# Fitting a nanobody to an AAA lid domain

A tyrosine projects from a helix of the target, a ChlI/MoxR AAA lid domain-containing protein, offering both a ring to pack against and a hydroxyl for hydrogen bonding. Around it lie small hydrophobic residues, several arginines and the chain's N-terminal loop. All structures and outcomes here are computed estimates of the interface, untested by experiment.

Target sequence: MAAVHLEEKVLDYVVELGFATREPTAYGMEDLEDLIEFGTSPRATIFLARTSRARAYVQGRDFVMPDDVKAMAPLVLRHRLRTTYEADARGIDADEIMRRVLAAVPAP

Starting nanobody: EVQLVESGGGLVQPGRSLTLSCAASGFTISDYLMGWYRQAPGKQRELVAAIIDDYTFYADSVKGRFTISRDNAKNSIYLQMNSLRPEDTALYYCAAHDIITDRLYWGQGTQVTVSS

Structure prediction before any mutation:
């Protein structure tokens, strides 16, 4: 059974998603600056890449698609970022933050 | 020496439950995509459930009825099979797949038979 291929442009997307949680203003998400206390670490890139490969494999593919990354990102990254009191007070959780991040960061 | 040893199969009535176990030796399961596959007579082997890290994946035919789990301390995975149906009858295999290097190990299988 062949290895699940993760081409460079998709890996760059994985990295960009993590970076957007750390520097949301770089992606035009100034409103998230007050809602994220700590963004995800670079180690989250490793976990997201592994789980994206697993999703592709389970679906019968030998390559990762951007949709695999989009599906796994909220599940992997929501536990690796920390929201502020302001986010809590406004009822904005990590899942909503990830939804906004996914909308702002262009997929390849 | 790498080994995967399945156990827990048997003959059961429809609607009942079984738990399958797979004990791994010769490698650490936490580094692998671990899975349960099944093969009914005259059919191709199909994925039933898989687990990597804390993430689980299920075939549509078993969602809501089967649960895969992992115990890293015992280097084992399990498949809880609830609400069993005759179409679940198959030889069930444990598998370990390193999805980066494409190294794949299989167990010998344990038979599950669901009939009246």
């Amino acid at each position: 059974m062949a290895a699940v291929h993760l081409e460079e442009k998709v890996l760059d997307y994985v990295v960009e998603l993590g970076f957007a949680t750390r520097e949301p203003t770089a992606y035009g998400m100034e409103d998230l600056e007050d809602l994220i206390e700590f963004g995800t670490s670079p180690r989250a890139t490793i976990f997201l890449a592994r789980t994206s490969r697993a999703r592709a494999y389970v679906q019968g593919r030998d390559f990762v698609m951007p949709d695999d990354v989009k599906a796994m990102a909220p599940l992997v990254l929501r536990h690796r970022l920390r929201t502020t009191y302001e986010a809590d007070a406004r009822g904005i959780d990590a899942d909503e933050i990830m939804r906004r991040v996914l909308a702002a960061v262009p997929a390849p | 020496e790498v080994q995967l040893v399945e156990s827990g199969g048997g003959l059961v009535q429809p609607g009942r439950s079984l738990t399958l176990s797979c004990a791994a030796s010769g490698f650490t399961i936490s580094d692998y995509l671990m899975g349960w596959y099944r093969q009914a007579p005259g059919k191709q082997r199909e994925l039933v459930a898989a687990i990597i890290d804390d993430y689980t994946f299920y075939a549509d035919s078993v969602k809501g009825r089967f649960t895969i789990s992992r115990d890293n301390a015992k280097n084992s995975i399990y498949l809880q099979m609830n609400s069993l149906r005759p179409e679940d009858t198959a030889l069930y295999y444990c598998a370990a797949h390193d999805i980066i290097t494409d190294r794949l190990y299989w167990g010998q299988g344990t038979q599950v038979t669901v009939s009246s």

Numbering runs sequentially along each chain and follows no antibody scheme. Initially, binder L33 and H97 rest against target Y57, and binder Y37 hydrogen-bonds to it. The binder's CDR2 loop covers the neighbouring helical surface, while CDR3 reaches the target's N terminus.

Every change is in the binder. Each step is made on, and compared with, the template: the best design so far.

## Step 1

What does F57Y/H97L do?

Result: The pair is expected to hurt. In the template, F57 in CDR2 lies against target R55 and V58, and H97 in CDR3 meets target Y57. Adding a hydroxyl to one ring or removing the other could spoil the fit, but the variant cannot be placed reliably enough to tell.

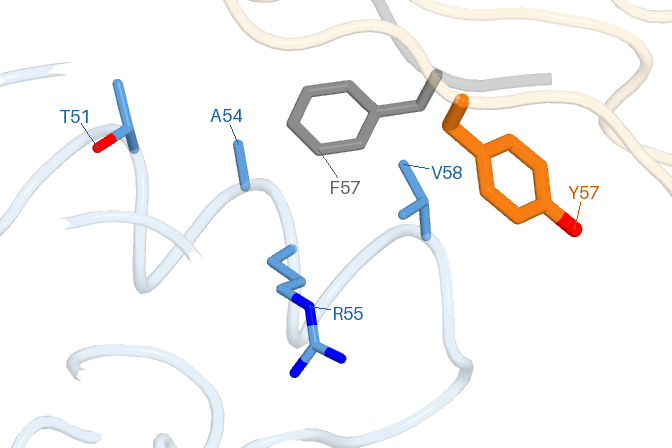
F57Y beside target T51, A54, R55 and V58, with the old side chain gray, the new one orange and target residues blue. These views use one predicted model apiece and draw its polar contacts as dashes; the text counts only contacts that most of the models share.

## Step 2

Does trimming a CDR2 side chain with I52V matter?

Result: It is predicted to be tolerated, with no real gain, so the template stays. Valine keeps isoleucine's contact with target A54, and binder I99 picks up target Y57. The missing carbon appears dispensable.

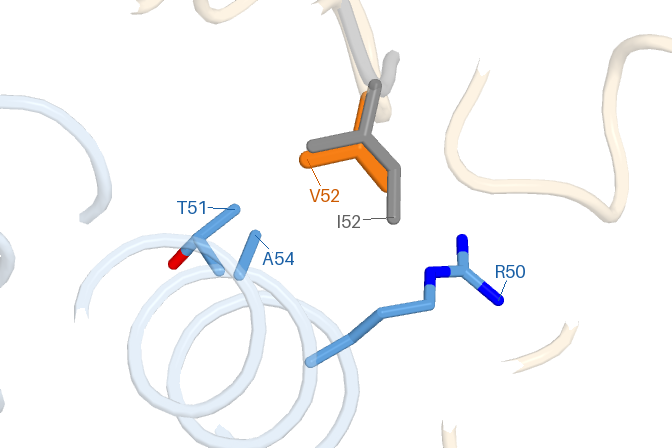
I52V near target R50, T51 and A54.

## Step 3

How does D31E/L33K in CDR1 fare?

Result: It is predicted to be severely damaging, and no dependable binding arrangement emerges. Binder D31 only grazes target R50, whereas L33 nestles against target A54 and Y57. A charged lysine in that nonpolar spot is the likelier cause, though it is not tested alone.

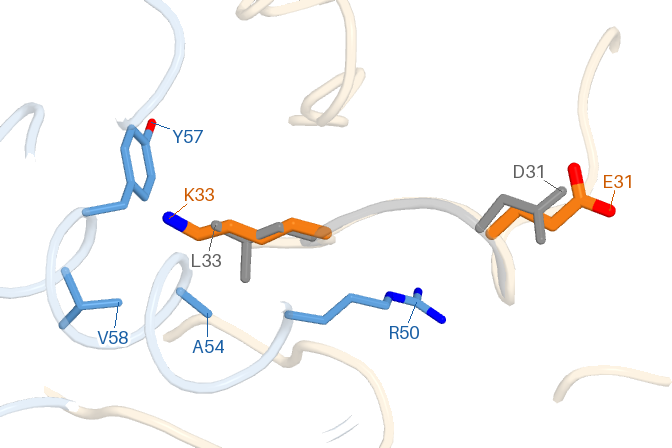
D31E/L33K laid onto the template's pose, with target R50, A54, Y57 and V58.

## Step 4

What follows from lengthening a CDR2 acid with D53E?

Result: Little difference is expected, and the change is not kept. Aspartate skims target T51, while the longer glutamate reaches target F47, and binder I100 gains contact with target R53. Added contacts do not necessarily improve a design.

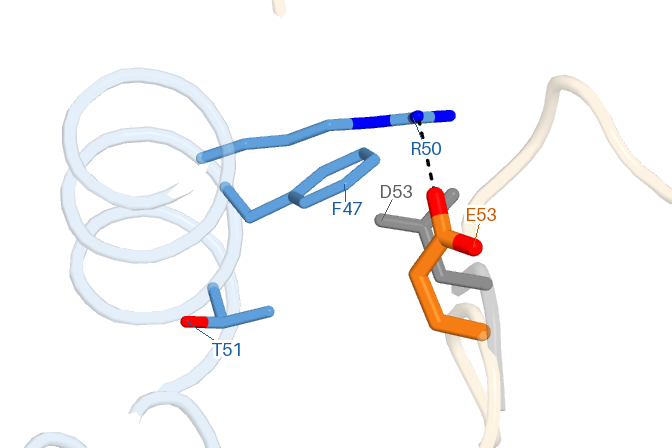
D53E alongside target F47, R50 and T51.

## Step 5

What is the effect of D53S/F57I?

Result: These changes are predicted to be damaging, leaving the binder's placement uncertain. Binder D53 has little contact to lose, so suspicion falls on F57, whose flat ring may cover target R55 and V58 better than a branched isoleucine can.

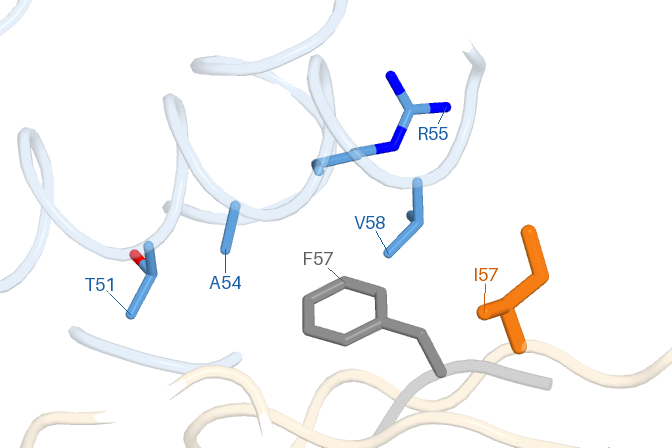
F57I with target T51, A54, R55 and V58.

## Step 6

How does D31L/F57R compare with the template?

Result: It is expected to hurt. Leucine replaces an acid at the fringe of target R50, and arginine replaces the ring lying on target R55 and V58. Repulsion from R55 is plausible, but there is no trustworthy model of the complex to confirm it.

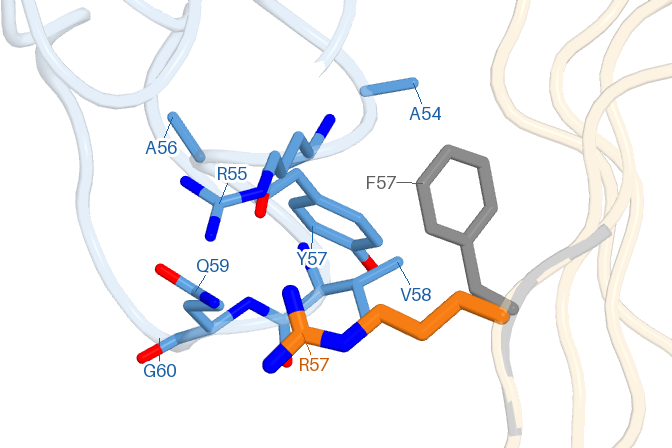
F57R overlaid on the template's pose, along target residues A54 to G60.

## Step 7

What happens with D31Y/A50M/D53Q?

Result: The trio is predicted to be damaging. The original binder residues only brush target R50, V58 and T51, respectively, and the variant finds no convincing position. All three side chains grow and two acids disappear, so either crowding or lost charge could be responsible.

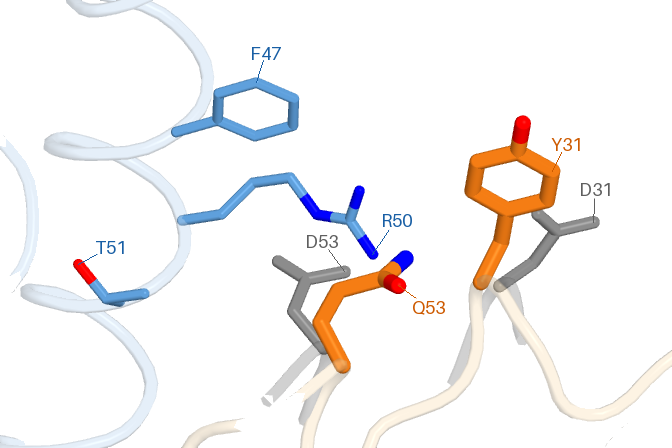
D31Y/D53Q superimposed on the template's pose, near target F47, R50 and T51.

## Step 8

What comes of removing a CDR2 side chain with Y55G?

Result: This change is expected to hurt, and the binder's position becomes unclear. Binder Y55 spans a largely hydrophobic patch of target T51, M72, L75 and V76. Glycine probably leaves that patch uncovered and may also loosen the loop.

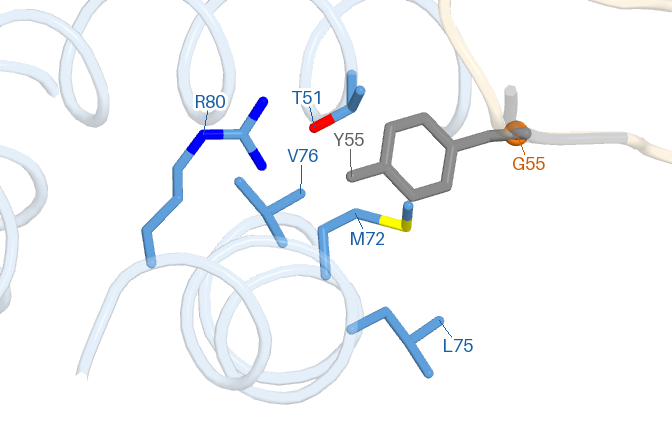
Y55G laid onto the template's pose, facing target T51, M72, L75 and V76.

## Step 9

Where does S30R/L33A/D102N leave the design?

Result: The combination is expected to hurt badly, and it yields no reliable complex. Arginine puts positive charge near target R50, and alanine shortens the side chain that meets target A54 and Y57. Asparagine neutralizes binder D102, which hydrogen-bonds to the backbone of target M1 and A2. Any of these could contribute.

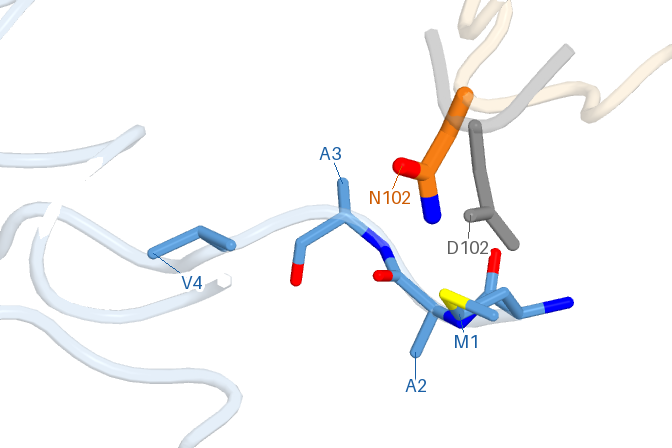
D102N overlaid on the template's pose, beside target M1 to V4.

## Step 10

How does S30E/D102L turn out?

Result: The pair is predicted to be damaging. Binder S30 scarcely reaches target R50, while D102 lies along target M1, A2 and A3. A leucine side chain cannot hydrogen-bond there, but with two changes and no settled geometry, the cause remains open.

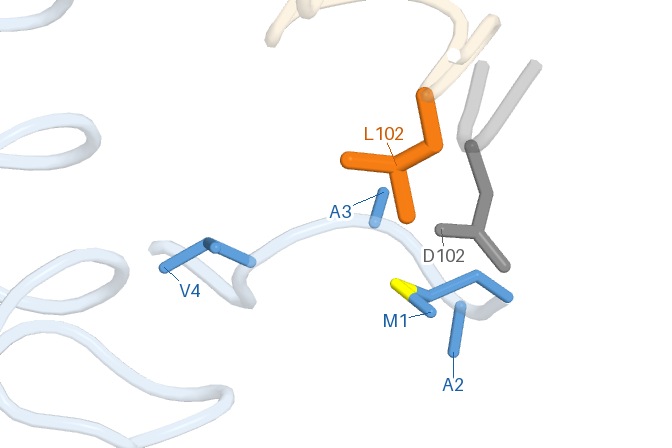
D102L next to target M1, A2, A3 and V4.

## Step 11

What does exchanging a ring for a branched chain with Y55I do?

Result: It is expected to help, and the variant becomes the template. Isoleucine retains target T51, M72 and L75 while giving up V76, and binder D53 settles against target T51. Taken with Y55G, this suggests that the patch favors a hydrophobic side chain but does not need an aromatic one.

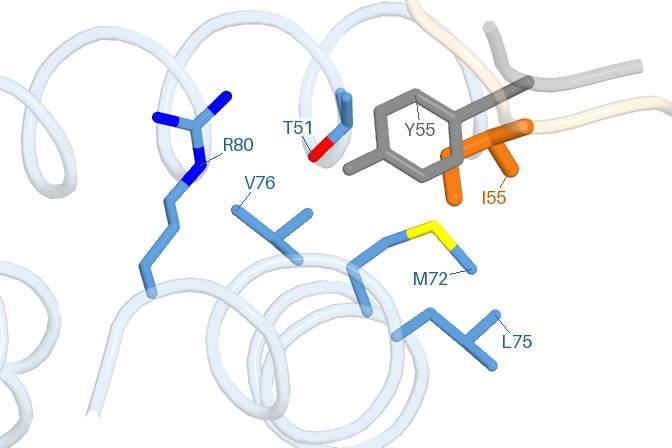
Y55I among target T51, M72, L75 and V76.

## Step 12

How does H97A/I100W/D102K in CDR3 perform?

Result: It is predicted to be highly damaging, with no credible placement on the target. Alanine removes a ring from target Y57, tryptophan adds bulk near target A3 and R53, and lysine reverses the charge beside target M1 to A3. Their separate effects cannot be distinguished.

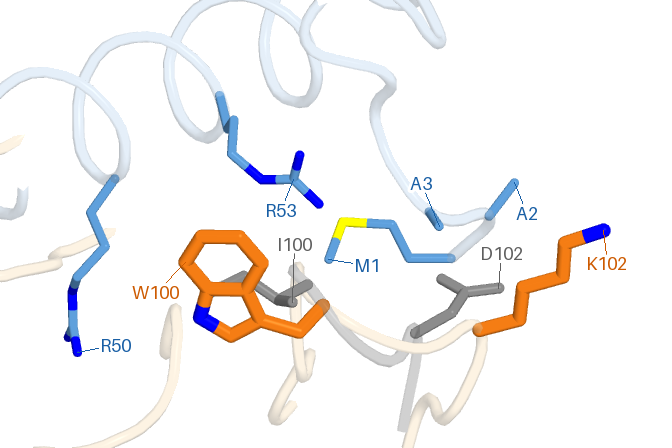
I100W/D102K with target M1, A2, A3, R50 and R53.

## Step 13

Does moving a side-chain branch with I52L make a difference?

Result: It is expected to hurt. Leucine keeps the template's contact with target R50 but trades target A54 for T51. Meanwhile, binder D53 loses target T51 and binder I55 loses target L75, suggesting that the new shape disturbs its CDR2 neighbours in this template.

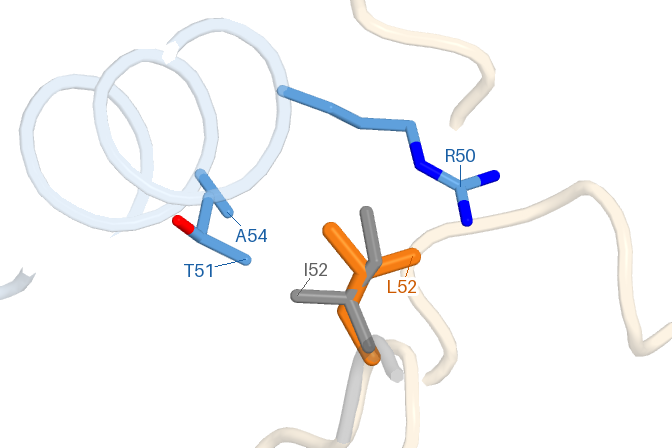
I52L against target R50, T51 and A54.

## Step 14

What is the outcome of L33T/D102E?

Result: The pair is predicted to be damaging. The binder shifts, and T33 leaves target A54 and Y57, only grazing M1 and R50. Binder E102 and D31 form salt bridges with target R50 and R43, respectively, but binder Y37 loses its hydrogen bond to target Y57. Binder L47 slides from target V58 to Y57, and binder I52 from target A54 to F47. The new charge pairs apparently cannot make up for the original fit.

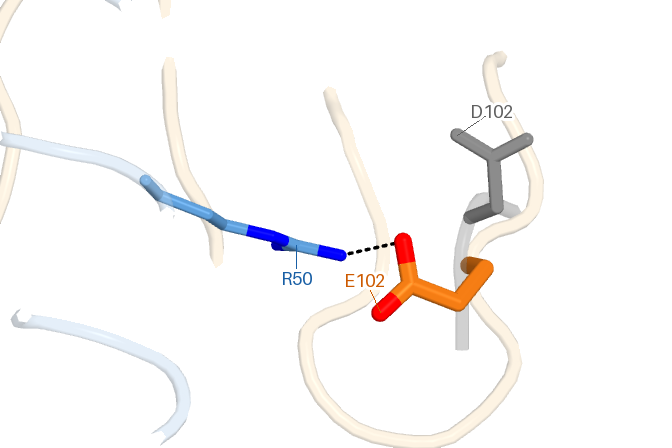
D102E and target R50, with the old binder laid onto the new pose.

## Step 15

What does H97W/T101F bring to CDR3?

Result: These changes are expected to hurt greatly, and no clear binding geometry remains. Binder H97 sits against target Y57, whereas T101 has no lasting target contact. Tryptophan may be too large beside that tyrosine, although phenylalanine could also disturb the loop.

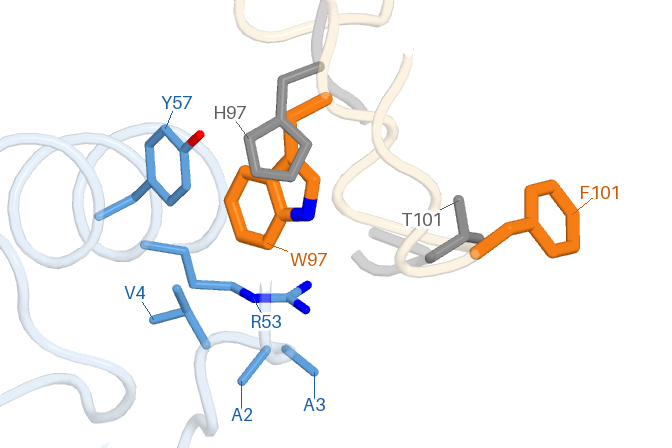
H97W/T101F near target A2, A3, V4, R53 and Y57.

## Step 16

How does the design respond to I52L/I99L/R103D?

Result: The set is predicted to be advantageous, and all three changes enter the template. Binder L52 again trades target A54 for T51. In CDR3, L99 keeps target R53 and A54 but loses R50, Y57 and a backbone hydrogen bond to V4. Binder position 103 has no steady partner before or after.

The contacts do not explain the gain. Since I52L alone is expected to hurt, the benefit presumably depends on one or both CDR3 changes.

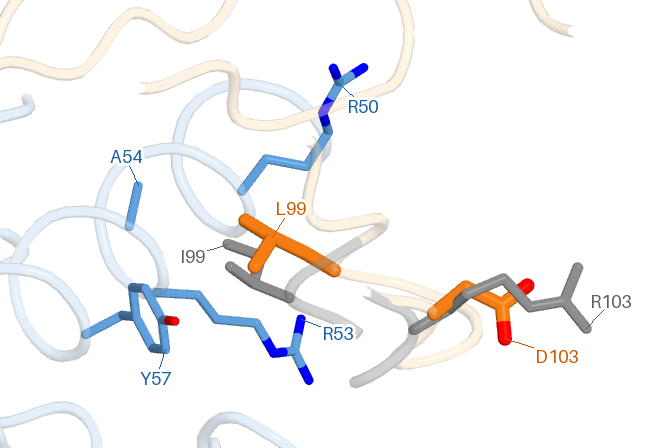
I99L/R103D with target R50, R53, A54 and Y57.

## Step 17

What effect does D102G/L104Y have?

Result: The pair is expected to help and is carried forward. Glycine keeps only a light touch on target M1 to A3, while Y104 rests on target M1, where leucine had no stable contact. Binder L33 loses target A54. The ring may compensate for aspartate's packing, perhaps aided by a more flexible loop, but neither change is isolated.

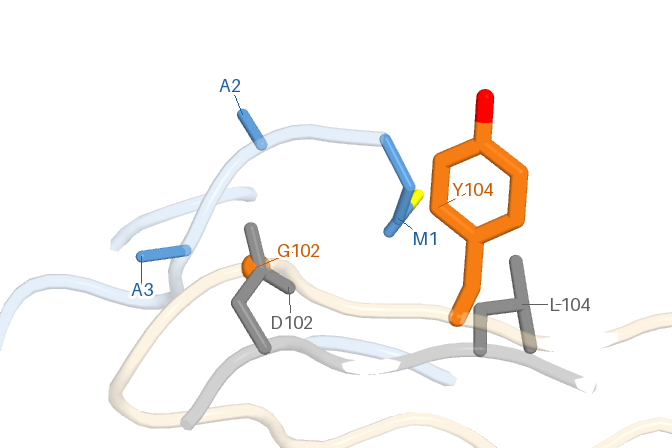
D102G/L104Y beside target M1, A2 and A3.

## What this target wants from a binder

The best design carries I52L/Y55I/I99L/D102G/R103D/L104Y. Its interface is confidently modelled and predicted to be far better than the starting one.

Final nanobody: EVQLVESGGGLVQPGRSLTLSCAASGFTISDYLMGWYRQAPGKQRELVAAILDDITFYADSVKGRFTISRDNAKNSIYLQMNSLRPEDTALYYCAAHDLITGDYYWGQGTQVTVSS

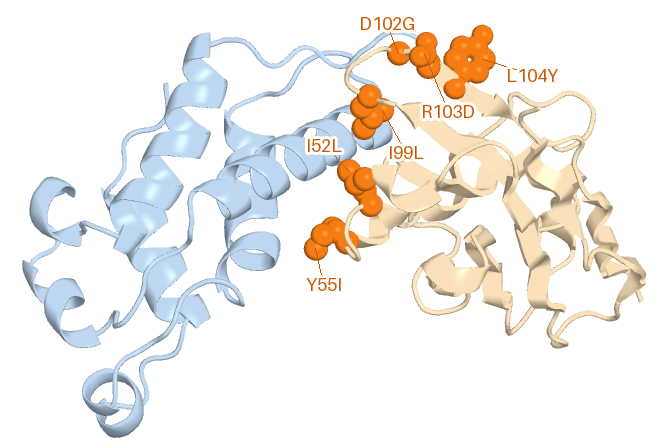
The whole final complex, with the target pale blue, the binder pale orange and side chains that differ from the start as orange spheres.

The predictions favor a close fit around target Y57: a hydrophobic leucine at binder position 33, hydrogen bonds from binder Y37 and H97, and packing from binder L99. In the final model, L99 also meets target V4, R53 and A54, with the backbone hydrogen bond to V4 restored.

Across the helices, nonpolar side chains are favored. Binder F57 covers target A54, R55, V58 and M72, framework L47 meets target V58, and binder I55 sits on target T51. Target R50 takes packing from binder L52, a salt bridge from D53 and a hydrogen bond from the S30 backbone. At the target's N terminus, the favored binder pairing is G102 with an aromatic Y104.

The predictions argue against removing the side chain at binder position 55, making I52L alone, or gaining salt bridges at the cost of the fit around target Y57. They also favor keeping binder L33, F57 and H97: every variant replacing one is expected to hurt, though each carries other changes too.